# Tuning a nanobody against an Alternaria Ecp2 protein

The target is an Ecp2 effector domain-containing protein from the fungus Alternaria, and the sequence here may cover just one domain of it. The site spans several strands and their neighboring loops, mixing hydrophobic, polar and charged side chains.

Target sequence: MALYTIFFAFTLLSPLTNALPNSLPVLNTITTETWQNLRLDMHMMSIGTGIPGNPPWPEDSKSDSTIDFDVMVPAATELAKWNCQGAMANGTIMERLIDCVRYEEDGEGGLMFGMQKYDGLGERRAELSFSLWLYRNRQDGDLFVSTYSGHTAITANDAKEPTSYLTCLQGKPHDGLRCKIKSYLSVNKELVIEGSAA

Starting nanobody: EVQLLESGGGLVQPGGSLRLSCAASGRTIDNFILAWFRQAPGKERELVSEIYPSLNKIYADSVKGRFTISRDNSKNTLYLQMNSLKPEDTAVYYCNAVEMTLGSRTHYWGQGTLVTVSS

A model of the two together, with the target as the first chain:
């Protein structure tokens, strides 16, 4: 919940009082929420599945890349846990919003996520350098759904980078990279996203 | 461009049931937030229910337990099952679809279908 910044009435001719700040600053109360990522796993296959002159990768080793994460979002009386999953062609990231699923089926509202290439640390593979966007929708009165949005950059394998939440390791041959947060190549801080009303 | 066409409205006795449909054309609406709104004569339009691509749902208090929203993405269609209808449910019911992208929200509306609940 954003803090209220409050000021001022000036009236040149109020009936009997003249000194009160009459206009609050035109500061909407900015509602913010903290969305905490609890687990983020990625399996990222290579764009190129073969080396020139070598046999191509076996078909059973070719699969889509995936992202799968859990996030806690404020609810009426407690935090609600959501699962977000996506699949994408190798060497790419998804470019549209994907809906997430609440673990508790009786909750209300919506959560969506998207990914956007992040170039703030130079050219890198998009799967290893992206902004994770979250959009939380909730009913505000009878007329419309309000959207809260926020994002953070996520990079990998350099714990000196403030954004390097992922530890990505190559597994078996032809298995690509497997990534998770809170591991030995990850920055030592919680992955949180601040959501604010649009 | 998305076009929405409601159907299924009509005259029904109190306690009866109706099922509204909203067929979308032009584009698939799989990733849209879909909703039903209603407007009774002389009143403001109000949310009845909405459904997310995840199938999360919101219902107005006045219809909880009586109405069920659903979607069938293979048919590009939104539904509203209305049971235990009351005279106060009489209204024009509107289909709404919202496209969310990184940086924009676009609302699409149908033209409405009339539901009349009376003896």
């Amino acid at each position: 919940m954003a803090l209220y910044t409050i000021f001022f009435a000036f009236t040149l001719l109020s009936p009997l009082t003249n000194a009160l700040p009459n206009s609050l600053p035109v500061l909407n109360t900015i509602t913010t929420e903290t969305w905490q990522n609890l687990r983020l796993d990625m399996h990222m296959m290579s764009i190129g599945t073969g080396i020139p002159g070598n046999p191509p990768w076996p078909e059973d080793s070719k699969s889509d890349s995936t992202i799968d994460f859990d996030v806690m979002v404020p609810a009426a009386t407690e935090l609600a846990k959501w699962n977000c999953q996506g699949a994408m062609a190798n060497g790419t990231i998804m470019e549209r919003l994907i809906d997430c699923v609440r673990y508790e089926e009786d909750g209300e509202g919506g959560l969506m996520f998207g990914m956007q290439k992040y170039d703030g640390l130079g050219e890198r593979r998009a799967e290893l350098s992206f902004s994770l966007w979250l959009y939380r929708n909730r009913q505000d009165g009878d007329l419309f759904v309000s959207t809260y949005s926020g994002h953070t950059a996520i990079t990998a394998n350099d714990a000196k980078e403030p954004t390097s939440y992922l530890t990505c390791l190559q597994g078996k041959p032809h298995d690509g990279l497997r990534c998770k947060i809170k591991s030995y190549l990850s920055v030592n801080k919680e992955l949180v996203i601040e959501g604010s009303a649009a | 461009e998305v076009q929405l066409l409601e159907s299924g409205g009509g005259l029904v006795q109190p306690g009866g049931s109706l099922r509204l449909s909203c067929a979308a054309s032009g584009r698939t609406i799989d990733n849209f937030i879909l909703a039903w709104f209603r407007q009774a004569p002389g009143k403001e339009r109000e949310l009845v229910s909405e459904i997310y691509p995840s199938l999360n749902k919101i219902y107005a208090d006045s219809v909880k337990g009586r109405f069920t929203i659903s979607r069938d993405n293979s048919k590009n269609t939104l539904y509203l099952q209305m049971n235990s209808l009351k005279p106060e449910d009489t209204a024009v019911y509107y289909c709404n679809a919202v496209e969310m992208t990184l940086g924009s929200r676009t609302h699409y509306w149908g033209q409405g279908t009339l539901v009349t609940v009376s003896s």

Nothing here is measured: every structure and every effect on binding is predicted. Residues are numbered sequentially along each chain, not by an antibody scheme.

At the start, the nanobody's CDR2 lies against target D99, G109 and G110, while CDR3 reaches target L97, M112, W133 and Y135. Each step changes the current lead, meaning the best design so far, and is compared with it.

## Step 1: N56W/I58H

The predicted interface for N56W/I58H is likely worse than the starting design's. In CDR2, N56 rests against target W82, and I58 against target G109 and Q139. One change adds bulk and the other adds polarity. The variant has no reliable pose, so we cannot tell which matters.

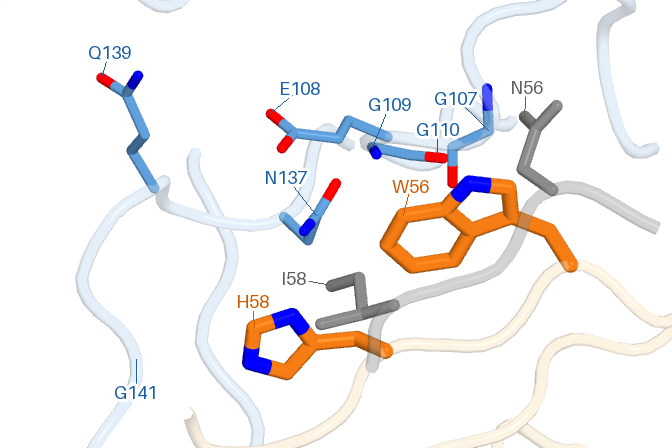
N56W/I58H near target G109, N137 and Q139, with old side chains in gray, new ones in orange and target residues in blue. These views use one predicted model apiece and draw its polar contacts as dashes; some don't hold up in repeat predictions, and the text doesn't count them.

## Step 2: N31D/H107N

One would expect N31D/H107N to bind more tightly than the current lead, so both changes carry forward. CDR1 position 31 only grazes target R96, before and after, and CDR3 position 107 makes no lasting contact either way. Elsewhere, framework E46 and L47 pick up target L143 and V145, while I58 loses target Q139. Aspartate may suit the nearby arginine, but the contacts offer no clear explanation.

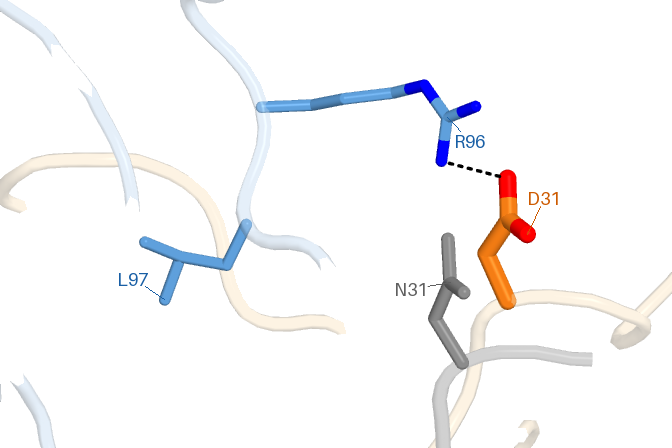
N31D beside target R96 and L97.

## Step 3: I58L/R105Q

I58L/R105Q is predicted to perform worse than the current lead. I58 touches target G109, and R105 in CDR3 hydrogen-bonds to target T147. Leucine moves a branch point, while glutamine drops a charge but can still hydrogen-bond. These are mild swaps, and without a dependable pose the loss goes unexplained.

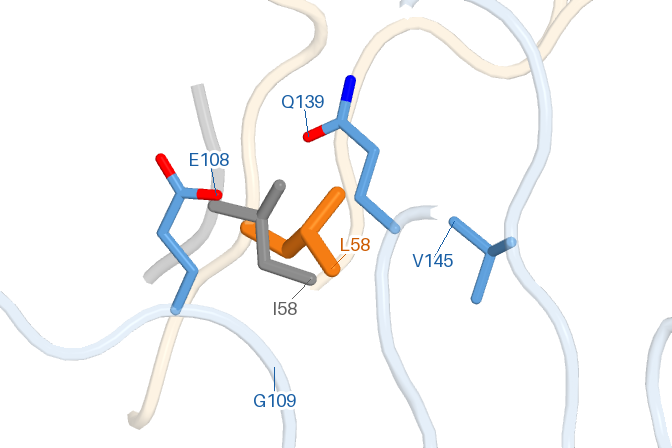
I58L with target E108, G109, Q139 and V145.

## Step 4: S54N/K57V

Here is the prediction for S54N/K57V: binding is sharply down. S54 in CDR2 sits against target D99 and hydrogen-bonds to it through both backbone and side chain. K57 just brushes target E108 and G109. Asparagine may be too large for that close approach, and valine removes a positive charge near a glutamate, but no trustworthy pose emerges to test either idea.

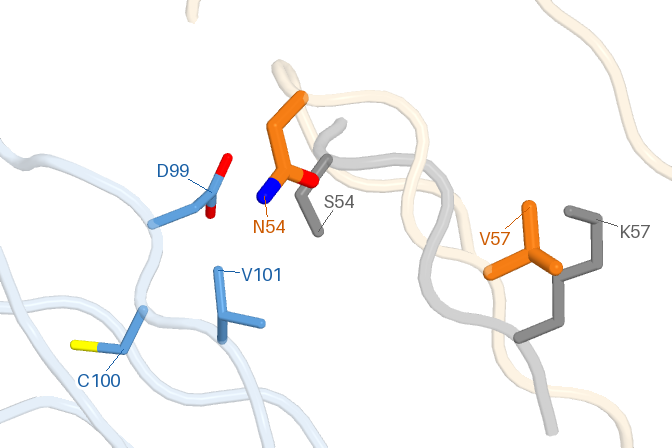
S54N/K57V with target D99, C100 and V101.

## Step 5: Y52W/S54G/V98L

Y52W/S54G/V98L is predicted to enhance affinity, and it becomes the lead. In CDR2, Y52 contacts target D99, G110 and N137, hydrogen-bonding to the last. The broader W52 gives up D99 and that bond but covers target G110, L111, M112, R136 and N137. G54 keeps only the backbone bond to target D99. In CDR3, L98 just reaches target R138 and T147, where valine had no steady partner.

The pose shifts too. E50 forms a salt bridge with target R138, framework F37 leans on the same arginine, and P53 meets target M112. The contacts of I33, E46 and L47 with target M112, L143 and V145, respectively, disappear. The new arrangement plausibly explains the gain, though no single change can take the credit.

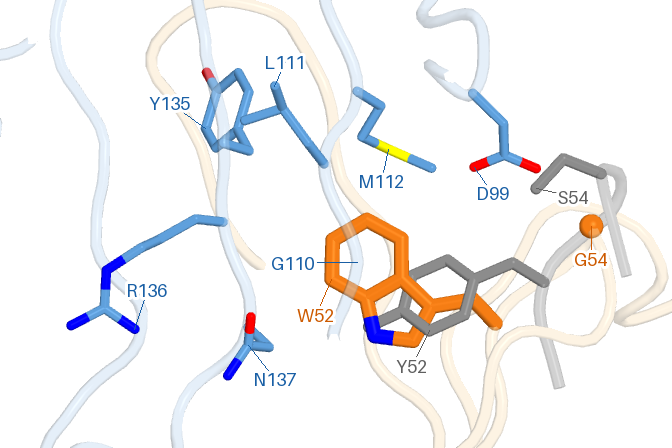
Y52W/S54G with target D99, G110, L111, M112, R136 and N137.

## Step 6: L98W

L98W probably binds far worse than the current lead. L98 lies at the edge of contact with target R138 and T147, and the variant yields no convincing pose. Since both valine and leucine are tolerated, the likely problem is too little room for tryptophan's double ring.

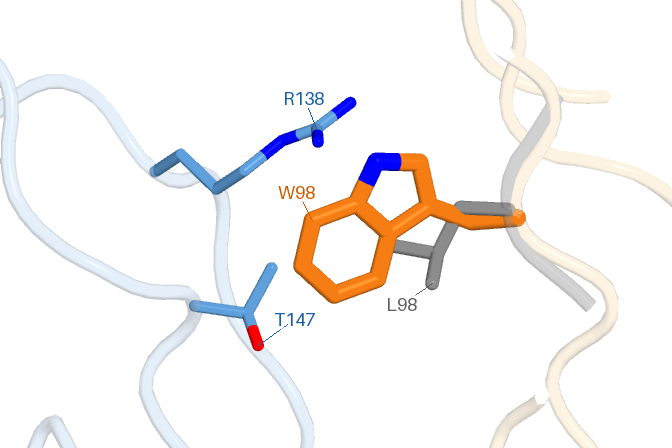
L98W, laid onto the earlier design's pose, beside target R138 and T147.

## Step 7: I33K

The predicted interface for I33K is likely much worse than the current lead's. I33 in CDR1 only skims target R138, yet replacing it leaves the pose uncertain. The spot may need a compact hydrophobic side chain, and lysine would also put a positive charge near that arginine.

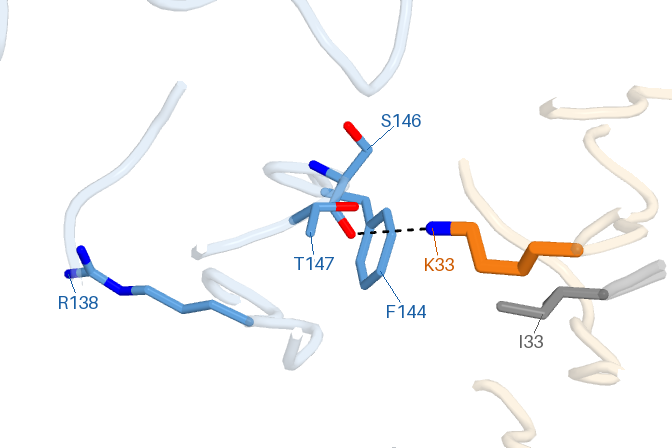
I33K with target R138, F144, S146 and T147.

## Step 8: E50M/N56D/G103F

One would expect E50M/N56D/G103F to bind far more weakly than the current lead. In CDR2, E50 holds target R138 by a salt bridge and a bond to its backbone, while N56 bonds to the backbone of target G109. The backbone of G103, in CDR3, bonds to target Y135. Methionine cannot form the salt bridge, and aspartate lacks asparagine's hydrogen-bond donor. Either could hurt, as could phenylalanine's bulk, but the variant has no reliable pose and the causes stay tangled.

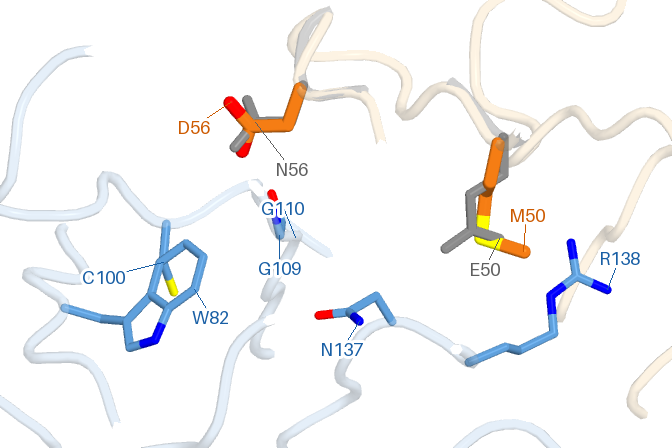
N56D/E50M, laid onto the earlier design's pose, with target G109, N137 and R138.

## Step 9: R105Q

R105Q is predicted to perform far better than the current lead, and it carries forward. Like arginine, glutamine hydrogen-bonds to both the backbone and side chain of target T147, and it also settles against target S146. Nearby, N107 now touches target V145 and bonds to its backbone. The shorter, neutral side chain seems to let CDR3 sit closer. The same change is part of the losing pair in step 3, so its value may depend on the surrounding residues and pose.

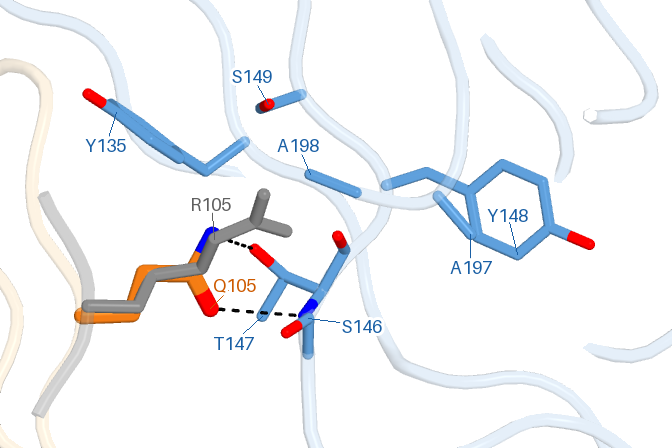
R105Q with target Y135, S146, T147 and S149.

## Step 10: I33R/G103K

The prediction for I33R/G103K is that binding drops steeply. In the current lead, I33 rests on target M112 and G103 makes its backbone bond to target Y135. Both become long, positive residues, and no firm pose results. Arginine may be repeating lysine's trouble at position 33, though K103 could contribute.

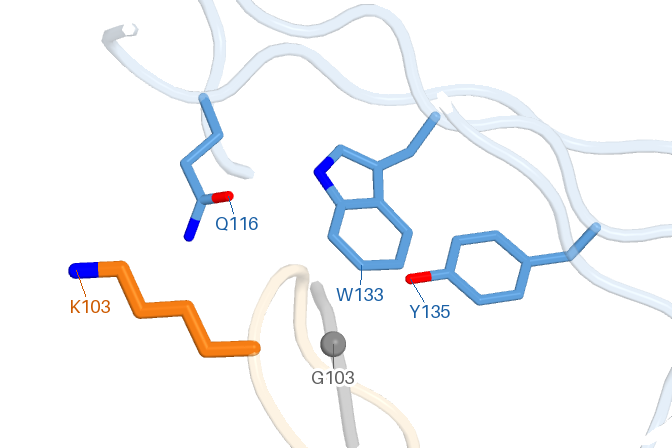
G103K, laid onto the earlier design's pose, with target Q116, W133 and Y135.

## Step 11: W52F/G54S/T101S

W52F/G54S/T101S is predicted to reduce affinity greatly. W52 spreads across target G110 to M112, R136 and N137, while the backbones of G54 and CDR3's T101 bond to target D99 and Y135, respectively. Phenylalanine offers less surface, and serine at 54 may no longer fit the shifted pose. With three changes and no credible pose, these remain guesses.

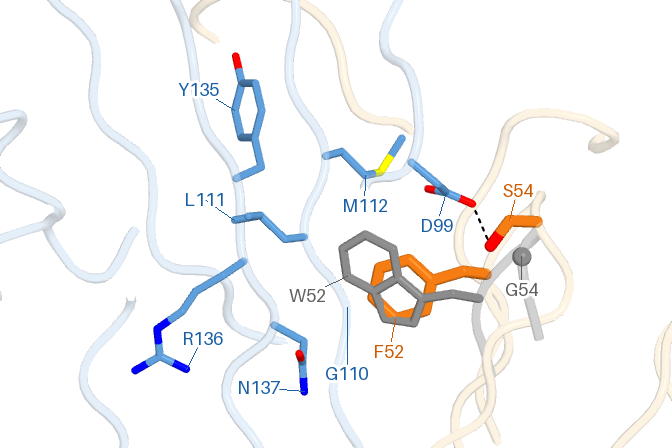
W52F/G54S with target D99, G110, M112, R136 and N137.

## Step 12: L102I

L102I probably binds about as well as the current lead, which stays in place. L102 in CDR3 lies on target E95, L97, G114 and W133. Isoleucine keeps all four and adds target M115 and Q116, while L47 gains target Q139. The extra contacts bring no clear benefit, suggesting that this patch accepts either branched hydrophobic shape.

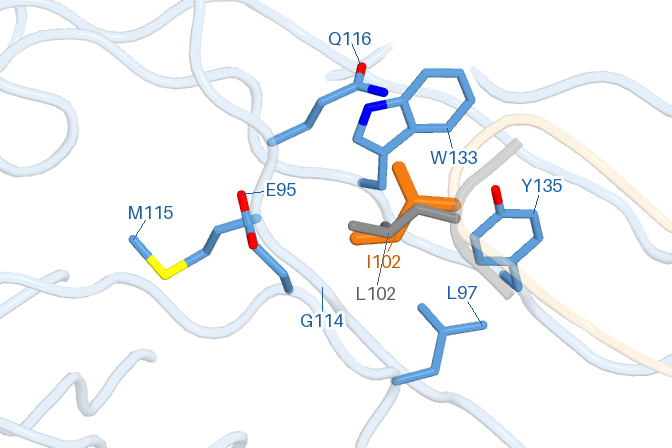
L102I with target E95, L97, G114, M115, Q116 and W133.

## Step 13: I33Y

The predicted interface for I33Y is likely far worse than the current lead's. I33 sits against target M112, and with tyrosine the pose becomes unreliable. Tyrosine is uncharged, so charge alone cannot explain the losses at this position. Lysine, arginine and tyrosine are all longer and more polar than isoleucine, which points to a tight, hydrophobic space.

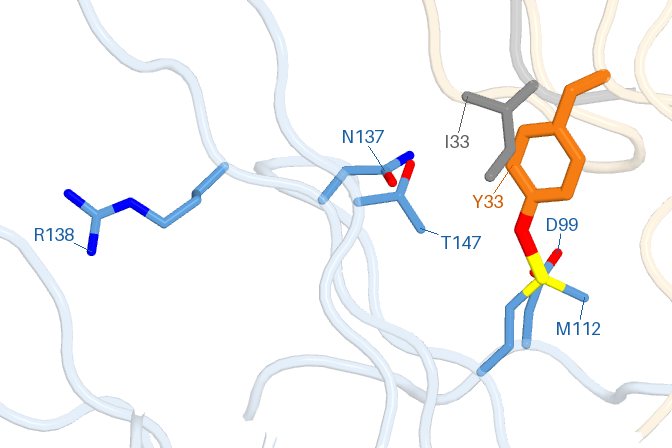
I33Y with target D99, M112, N137, R138 and T147.

## Step 14: L34W/M100F

One would expect L34W/M100F to bind much more weakly than the current lead. CDR1 position 34 has no steady target contact in either form. In CDR3, M100 touches target M112, Y135 and T147, and F100 trades M112 for target L97. K57 also loses its backbone bond to target G109, and Q105 and N107 lose their packing against target S146 and V145. A rigid ring may fit less well than flexible methionine, or W34 may disturb the nanobody's core.

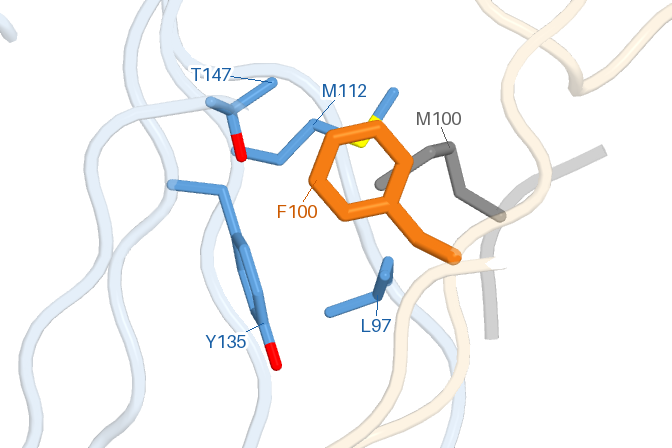
M100F with target L97, M112, Y135 and T147.

## Step 15: I58L/G103E

I58L/G103E is predicted to perform better than the current lead, and both changes are kept. L58 retains isoleucine's contacts with target A76 and N137 but leaves target G109. E103 gives up glycine's backbone bond to target Y135 and only grazes target Q116.

The neighbors rearrange. The backbone of L102 now bonds to target Y135 in place of T101's, N56 switches its bond from the backbone of target G109 to that of target C100, and P53 reaches target D99. The gain may come from this resettling, since neither new side chain adds much contact.

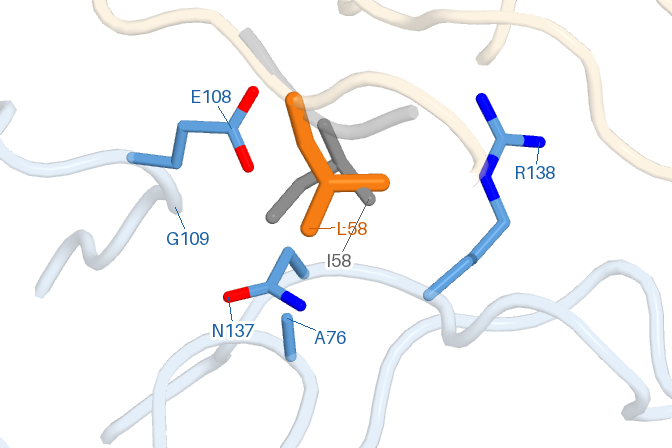
I58L with target A76, E108, G109, N137 and R138.

## Step 16: Y59K

The prediction for Y59K is that binding falls sharply. Y59 in CDR2 bonds through its backbone to target E108. Lysine could keep that bond and might seem a good match for a glutamate, yet the variant has no dependable pose. The contacts do not explain this, though the tyrosine ring may help hold CDR2 in shape.

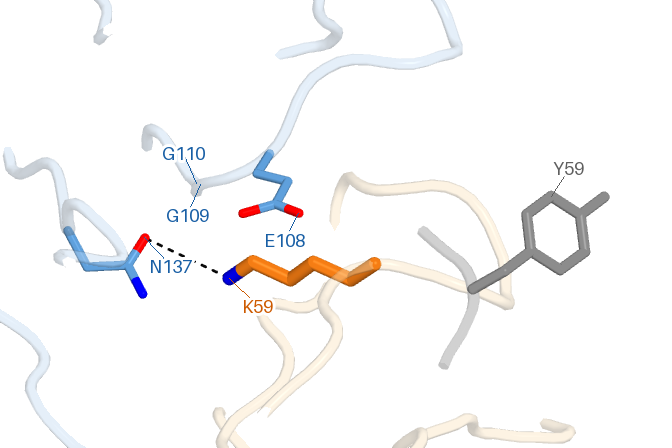
Y59K with target E108, G109, G110 and N137.

## What this target wants

The best design is the one from step 15, carrying N31D/Y52W/S54G/I58L/V98L/G103E/R105Q/H107N. Its modelled interface is confident, and it is predicted to bind far better than the starting nanobody.

Final nanobody: EVQLLESGGGLVQPGGSLRLSCAASGRTIDDFILAWFRQAPGKERELVSEIWPGLNKLYADSVKGRFTISRDNSKNTLYLQMNSLKPEDTAVYYCNALEMTLESQTNYWGQGTLVTVSS

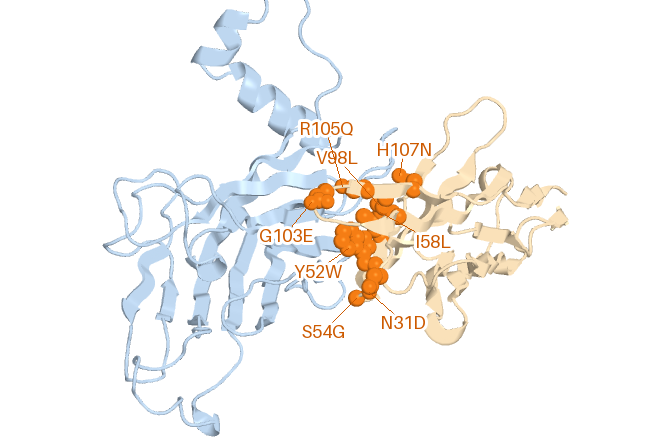
The whole final complex, with the target in pale blue, the nanobody in pale orange and side chains that differ from the start as orange spheres.

In CDR2, the predictions favor a broad aromatic, W52, over target G110 to M112, together with a tiny G54 against target D99. Around target R138 they favor an acidic E50, with F37, L47 and L98 packed alongside and N96 adding a hydrogen bond. The backbones of K57 and Y59 hold target G109 and E108, and framework K64 forms a salt bridge with that glutamate. Most of these roles are read from the modelled complex, not isolated by single changes.

In CDR3, they favor medium-sized hydrophobic side chains on the patch around target L97, M112, W133 and Y135: methionine at 100, and leucine or isoleucine at 102. Along target V145 to T147, they favor the neutral amides Q105 and N107, with Q105 the clearest single gain.

The predictions argue against long or polar replacements for I33, tryptophan at 98 and lysine at 59. Changes that lose as a pair deserve another look, since I58L and R105Q both end up in the best design.